The starting design is a 66-residue minibinder that lays two helices across a largely helical face of its target, a bacterial GatB/YqeY domain-containing protein. All structures and binding outcomes here come from computational prediction, not measurement.

Target: MSLQSKINQDIIEALKAKDEEKLSTLRLLSAAMKNLAIEKGLEKDAELEDADAAKVVKSQIKQLKDAMADFEKAGRDDLASQNKKEIGFLSEYLPEEMGEDELRKIVKQKINEFGEPTAQDFGKVMGAVMKEVGDRADGAMVKRLVQELLAS

Starting design: SDREIYLFFKDIAQSKMDRLALEFREEAFRESDPSERLKALLRAKEFQKSRRILDRFFWIMDEYFR

Here is the predicted structure of the unmutated complex.
Amino acid sequence: MSLQSKINQDIIEALKAKDEEKLSTLRLLSAAMKNLAIEKGLEKDAELEDADAAKVVKSQIKQLKDAMADFEKAGRDDLASQNKKEIGFLSEYLPEEMGEDELRKIVKQKINEFGEPTAQDFGKVMGAVMKEVGDRADGAMVKRLVQELLAS
Amino acid sequence: SDREIYLFFKDIAQSKMDRLALEFREEAFRESDPSERLKALLRAKEFQKSRRILDRFFWIMDEYFR
Repeated sequence: MSLQSKINQDIIEALKAKDEEKLSTLRLLSAAMKNLAIEKGLEKDAELEDADAAKVVKSQIKQLKDAMADFEKAGRDDLASQNKKEIGFLSEYLPEEMGEDELRKIVKQKINEFGEPTAQDFGKVMGAVMKEVGDRADGAMVKRLVQELLAS
Repeated sequence: SDREIYLFFKDIAQSKMDRLALEFREEAFRESDPSERLKALLRAKEFQKSRRILDRFFWIMDEYFR
């Protein structure tokens, strides 16, 4: 079952369950996927490949996180909390992110493979780590850990 | 049939409203002024809330046109 088909099935299930927040979240995701399909020139009813669907999911999560930060700065924690719920719904369609402890082990391993790299080797170490972890890790966390471990 | 006509208009209305809800949020991120961006984000939240009310309306109308 494709990712887009799974999302569409979950919309039907949210509608049956009258889960208003989840339904609203997934409908906007579906609209964003339709926009990408139009942008790519796909046929009217063509489904996105899973890579493209996942890209849309990630883009929507980024928008929700950016909006959540703005709501928090404005003292609107009620609206930030709504976005946090929406992010939770969308995150289920992506691979589970790697925890800091596991990522730290990988960064240490890559640093050891370069011998004794310095801060000047940041780009090389960062590239090697990102090649191994890909989408499984938060890029900001990877950057922080590489910087931290190279400074030590 | 009346049910077929209703389902056709429901689909169009839902599609347009979902596209608008997304556009309101995306418009906010084209704003460079933080105050204007916050205003746009608040509008997007109000529109999303109104979109949920439309779902409740269609739940009632679905029953009527069953």

On the binder's first helix, Leu22 rests on the target's Ala31 and Ala32, and Arg25 hydrogen-bonds to its Gln60 and Gln63. On the second, Leu38 and Leu41 meet the target's Phe71, while Trp59 lies against its Leu15. Below, changed residues always belong to the binder, and the residues they touch belong to the target.

## Mutant 1

Proline replaces Asp18, which lies against Arg27; lysine replaces Phe29, which covers Gln63, Asp66 and Ala67; and methionine replaces Leu42, which grazes Phe71, Arg76 and Leu79. Once these changes are made, the predicted interaction is undermined.

Pro18 meets Leu28 and Met42 meets Leu79, but Lys29 keeps only Gln63. Lost coverage or proline's disruption of the first helix could be responsible. The starting design stays.

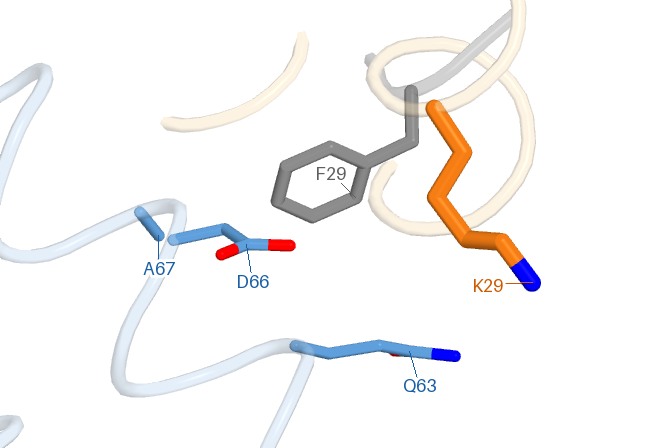
Lysine in place of Phe29 beside the target's Gln63, Asp66 and Ala67, with the old side chain gray, the new one orange and target residues blue. Here and below, any dashes link polar atoms that lie close in one sampled model; the text goes by what most predictions agree on, which may be fewer bonds.

## Mutant 2

Asparagine goes in place of Gln14, a first-helix residue that only brushes Arg27. The predicted effect on binding is an improvement, making this the best design so far.

The shorter amide also just brushes Arg27, and the binder's Gln48 loses its hydrogen bond to Ser24. The contacts do not explain the gain.

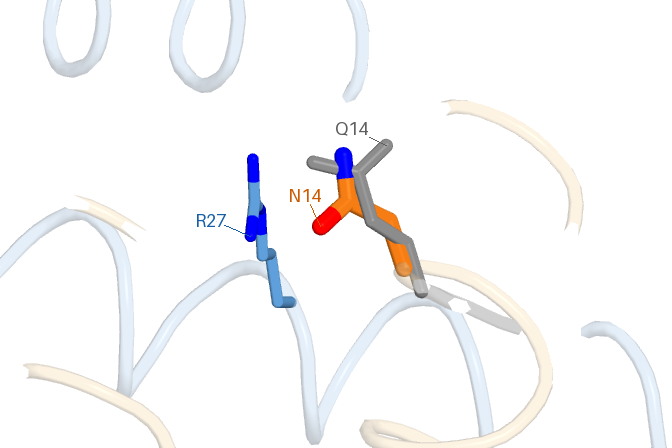
Asparagine in place of Gln14, near the target's Arg27.

## Mutant 3

Leucine replaces Phe29, over Gln63, Asp66 and Ala67; glutamate replaces Leu42, at the edge of Phe71, Arg76 and Leu79; and phenylalanine replaces Trp59, against Leu15, Lys18 and Glu20. This mutant is predicted to bind about as well as the best design so far and is set aside.

Leu29 keeps the same partners and Glu42 forms a salt bridge with Arg76, but Phe59 hardly reaches Lys18. Gains and losses may cancel.

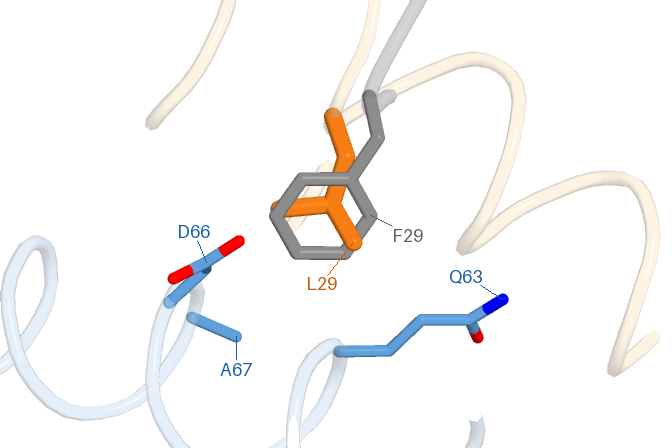
Leucine in place of Phe29, with the target's Gln63, Asp66 and Ala67.

## Mutant 4

Alanine replaces Lys45, which touches Phe71 and Leu79 and has polar bonds to Gln82, Asn83 and Glu86. Isoleucine replaces Phe57, which has no steady partner, and phenylalanine replaces Trp59, against Leu15, Lys18 and Glu20. Predicted affinity increases, and this becomes the best design so far.

Ala45 keeps only Leu79, while the binder's Leu42 settles onto Phe71. Phe59 now holds tryptophan's partners and adds Leu23. Smaller side chains may let the second helix seat better, though no single change can be credited.

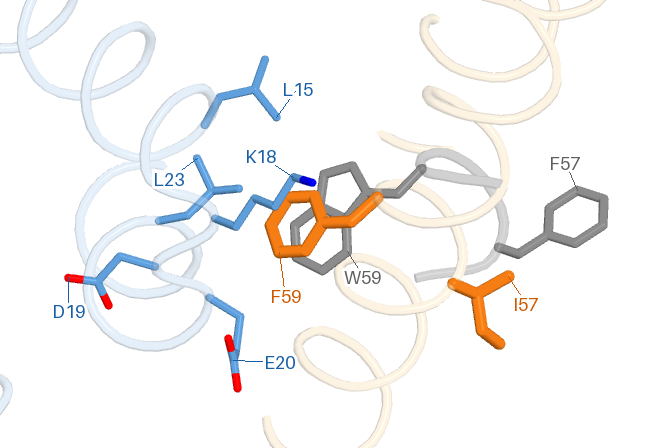
Phenylalanine in place of Trp59 and isoleucine in place of Phe57, with the target's Leu15, Lys18, Asp19, Glu20 and Leu23.

## Mutant 5

Glutamate replaces Leu42, now on Phe71; lysine replaces Arg56, paired with Glu20; and aspartate replaces Glu63, which has no lasting contact. Under these changes, the modelled interface becomes neither stronger nor weaker, so mutant 4 stays.

Lys56 keeps its salt bridge, Glu42 pairs with Arg76, and Asp63 pairs with Lys18. These bridges may only offset the lost Phe71 contact and the broken pairing of the binder's Asp18 with Arg27.

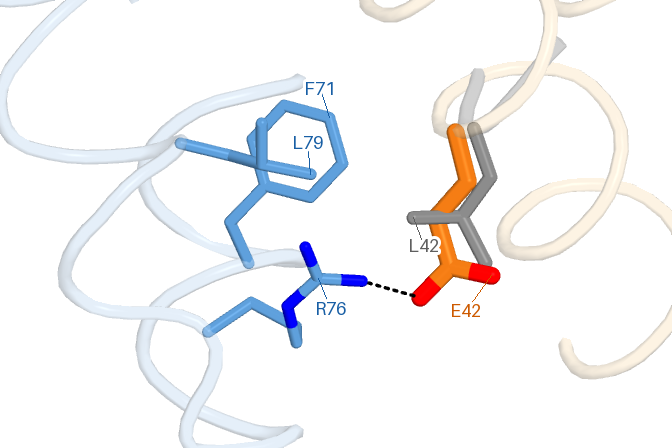
Glutamate in place of Leu42, with the target's Phe71, Arg76 and Leu79.

## Mutant 6

The only change is leucine in place of Phe29, which spans Gln63, Asp66 and Ala67 from the first helix. Once it is made, the predicted interaction is preserved at about the level of mutant 4, which stays.

Leucine reaches all three, suggesting that this patch needs nonpolar cover but no aromatic ring.

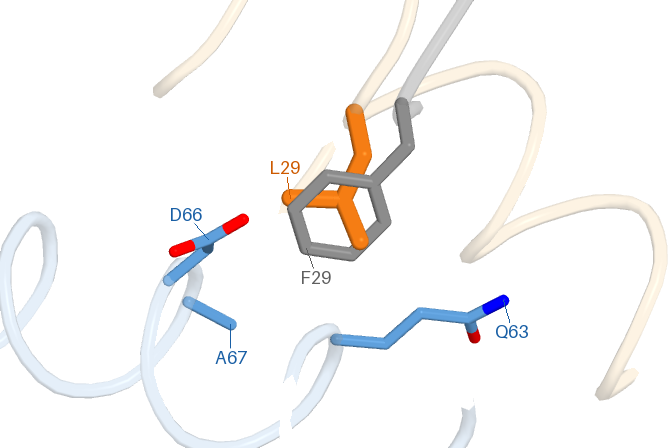
Leucine in place of Phe29, beside the target's Gln63, Asp66 and Ala67.

## Mutant 7

Lysine goes in place of Arg56, which leans on Glu20 from the second helix and forms a salt bridge with it. The computed effect on binding is neutral, and the change is not kept.

Lys56 still touches Glu20 without the bridge. A nearby positive charge may be enough.

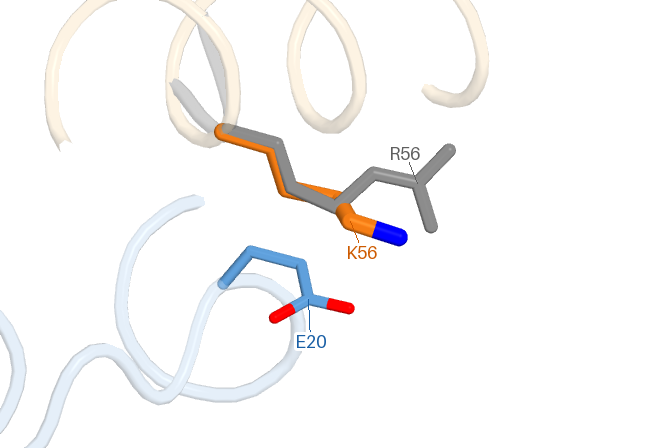
Lysine in place of Arg56, with the target's Glu20.

## Mutant 8

Glutamate replaces Ile5, which sits early in the first helix without a steady target contact. The mutant is expected to bind much like the best design so far, which stays.

Glu5 finds no partner either, so the position probably matters little to the interface.

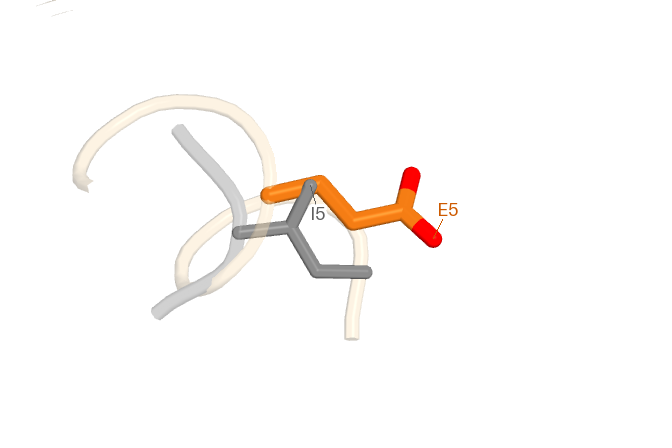
Glutamate in place of Ile5, with no target residue close enough to draw.

## Mutant 9

Tyrosine goes in place of Ala21, a first-helix residue that just reaches Leu28. Predicted affinity decreases sharply, and the change is dropped.

Tyr21 presses on Leu28, but the binder's Arg25 loses Leu28 and Leu64, and its Arg51 comes off Arg27. The ring probably crowds a space suited to a small side chain.

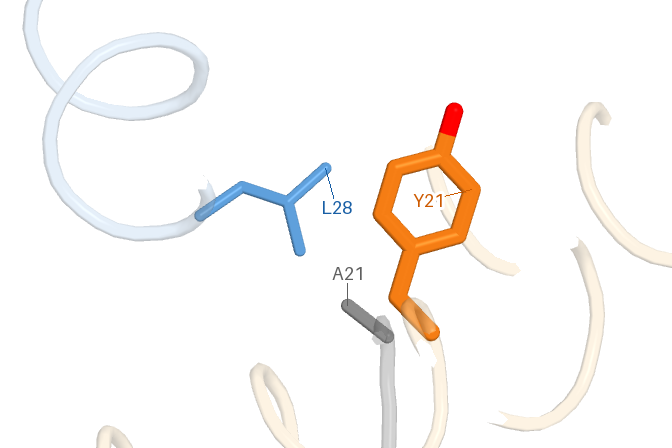
Tyrosine in place of Ala21, with the target's Leu28.

## Mutant 10

Glutamine replaces Arg19 and aspartate replaces Glu63, two residues without steady partners, while leucine replaces Phe29 over Gln63, Asp66 and Ala67. Under these changes, the modelled interface is about as strong as before, and mutant 4 stays.

Gln19 hydrogen-bonds to Asn35, Asp63 pairs with Lys18, and Leu29 keeps its patch. The binder's Leu38 loses Phe71, however, and exposed polar bonds may add little because water competes for them.

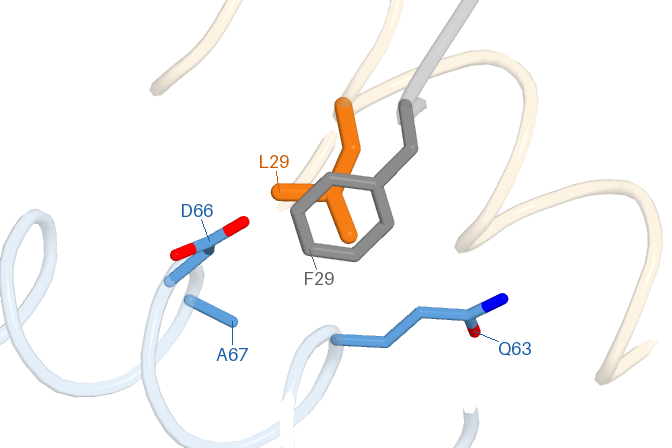
Leucine in place of Phe29, shown with the target's Gln63, Asp66 and Ala67.

## Mutant 11

Lysine replaces Arg25, which touches Leu28 and Leu64 and hydrogen-bonds to Gln60 and Gln63. Tyrosine replaces Arg51, against the like-charged Arg27, and histidine replaces Phe59, on Leu15, Lys18, Glu20 and Leu23. Once these changes are made, the predicted interaction is severely undermined, and none is kept.

Tyr51 meets Ser24 and Arg27, but Lys25 retains only Leu28, and His59 scarcely reaches Leu15. Losing arginine's branched hydrogen-bonding group and phenylalanine's nonpolar ring could each be costly.

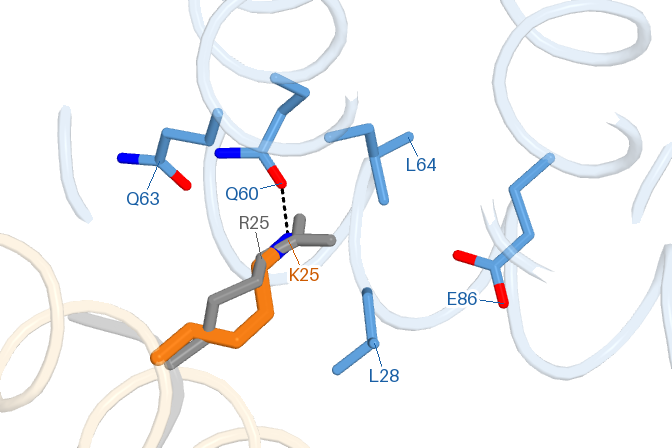
Lysine in place of Arg25, with the target's Leu28, Gln60, Gln63, Leu64 and Glu86.

## Mutant 12

Glutamate replaces Asn14, now against Arg27; isoleucine replaces Leu38, on Phe71 and Ala74; and histidine replaces Phe59, on its patch around Leu15 and Leu23. The predicted effect on binding is a large reduction, so mutant 4 stays.

Glu14 pairs with Arg27 as the binder's Asp18 loses that bridge, and Ile38 adds Asp70. His59 keeps only Lys18. The polar histidine is a suspect again, though it is never tested alone.

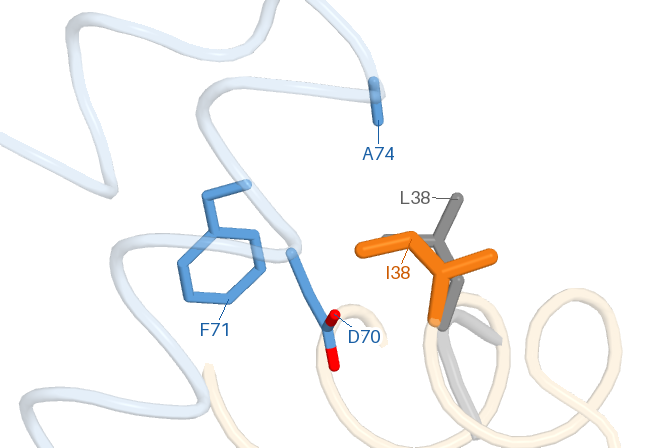
Isoleucine in place of Leu38, with the target's Asp70, Phe71 and Ala74.

## Mutant 13

Valine replaces Leu41, on Ala67, Asp70 and Phe71; glutamate replaces Asp55, which touches Leu23 and pairs with Arg27; and arginine replaces Phe59, around Leu15 and Leu23. This mutant is predicted to bind worse and is set aside.

Val41 loses Asp70, Glu55 keeps its bridge but leaves Leu23, and Arg59 only pairs with Glu20. That salt bridge seems not to repay the lost packing.

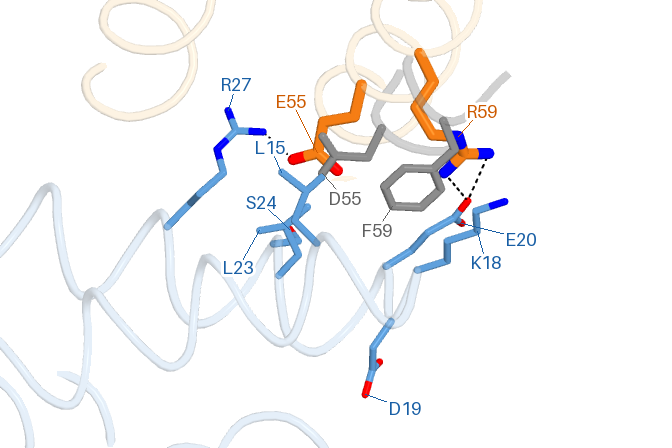
Arginine in place of Phe59 and glutamate in place of Asp55, with target residues including Leu15, Glu20, Leu23 and Arg27.

## Mutant 14

Leucine goes in place of Phe59, which reaches Leu15, Lys18, Glu20 and Leu23 from the second helix. Computed affinity decreases relative to the best design so far, which stays.

Leu59 keeps Leu15 and Lys18 but misses the other two. Being nonpolar appears insufficient here, and the ring's broader surface probably matters.

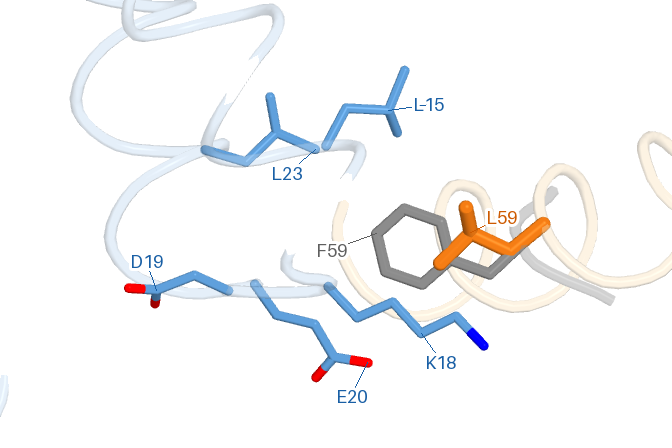
Leucine in place of Phe59, with the target's Leu15, Lys18, Asp19, Glu20 and Leu23.

## Mutant 15

Glycine replaces Arg52, which lies along Glu20, Glu21 and Ser24 and forms a salt bridge with Glu86. Under this change, the modelled interface becomes much weaker, and arginine is retained.

Gly52 has no steady contact, and the binder's Asp55 loses Leu23. The likely cost is a long side chain that suits acidic neighbours, and glycine may also loosen the second helix.

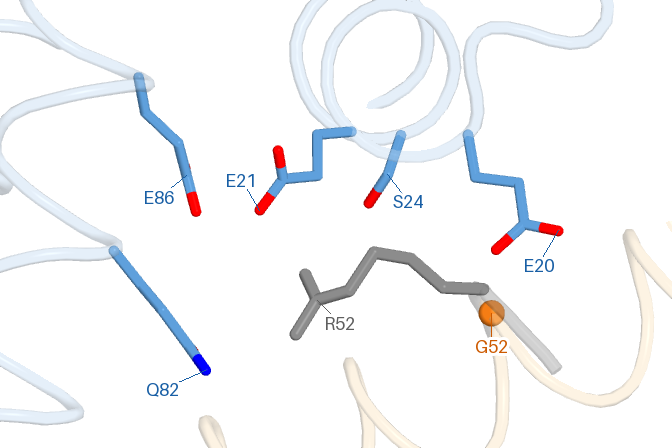
Glycine in place of Arg52, with the target's Glu20, Glu21, Ser24, Gln82 and Glu86.

## Mutant 16

Aspartate goes in place of Gln48, a second-helix residue that only skims Ser24 and Leu28. Once the change is made, the predicted interaction is roughly preserved, and mutant 4 stays.

Asp48 has no steady partner. The binder's Arg51 gains hydrogen bonds to Ser24 while its Arg25 loses some packing, so the shifts may balance.

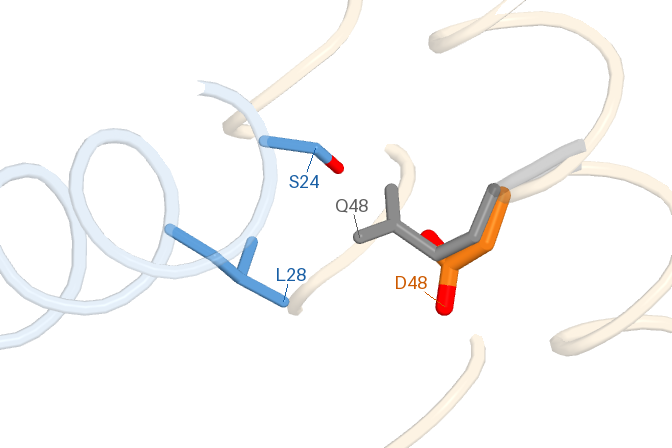
Aspartate in place of Gln48, with the target's Ser24 and Leu28.

## Mutant 17

Arginine replaces Leu41, on Ala67, Asp70 and Phe71; glutamate replaces Arg52, among Glu20, Glu21, Ser24 and Glu86; and arginine replaces Phe59, around Leu15 and Leu23. The predicted effect on binding is a reduction, and the changes are dropped.

Arg41 keeps leucine's partners, adds Asp66 and pairs with Asp70. Glu52 retains only Ser24, and Arg59 touches Lys18 and pairs with Glu20 but leaves both leucines. An acid among acids and the lost nonpolar cover may outweigh the new bridges.

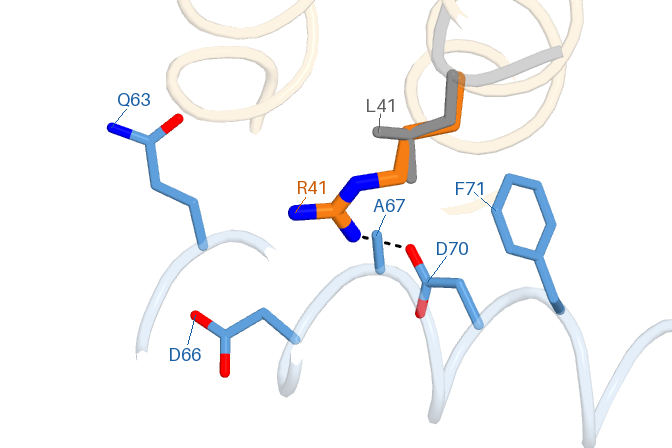
Arginine in place of Leu41, with the target's Gln63, Asp66, Ala67, Asp70 and Phe71.

## The final design and what the target wants

The best design overall is mutant 4, carrying Asn14, Ala45, Ile57 and Phe59. It is predicted to bind far better than the starting design, with a confidently modelled interface.

Final design: SDREIYLFFKDIANSKMDRLALEFREEAFRESDPSERLKALLRAAEFQKSRRILDRIFFIMDEYFR

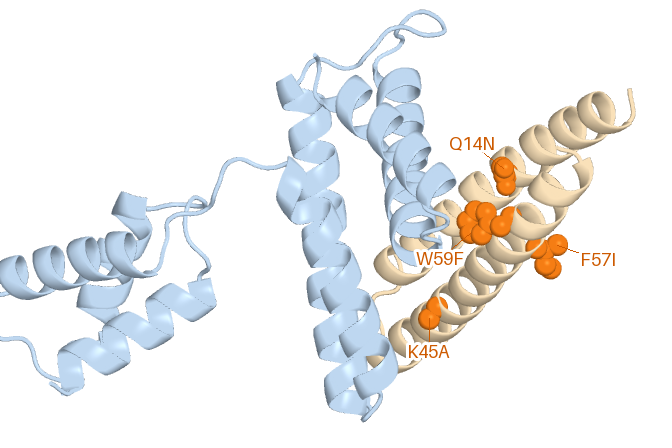
The final complex, with the target pale blue, the binder pale orange and the side chains that differ from the start as orange spheres.

The predictions favor nonpolar cover at several points: the binder's Leu22 over the target's Leu28, Ala31 and Ala32, its Leu38, Leu41 and Leu42 around Phe71, and its Phe59 on Leu15 and Leu23. Position 29 accepts phenylalanine or leucine. Position 21 appears to need a small residue, and alanine suits position 45, though it was tested only alongside other changes.

Among polar residues, the predictions favor asparagine over glutamine at 14 and a long, positive arginine at 52 facing the target's glutamates. The best model also has the binder's Arg25 bonding to the target's Gln60 and Gln63, and its Asp18 and Asp55 pairing with Arg27. Positions 5, 48 and 56 tolerate the changes tried.

The clearest things to avoid are tyrosine at 21, glycine at 52 and leucine at 59. Histidine or arginine at 59 and proline at 18 also look risky, though they appear only in combinations. Extra salt bridges bring no predicted gain in the mutants that give up packing to make them.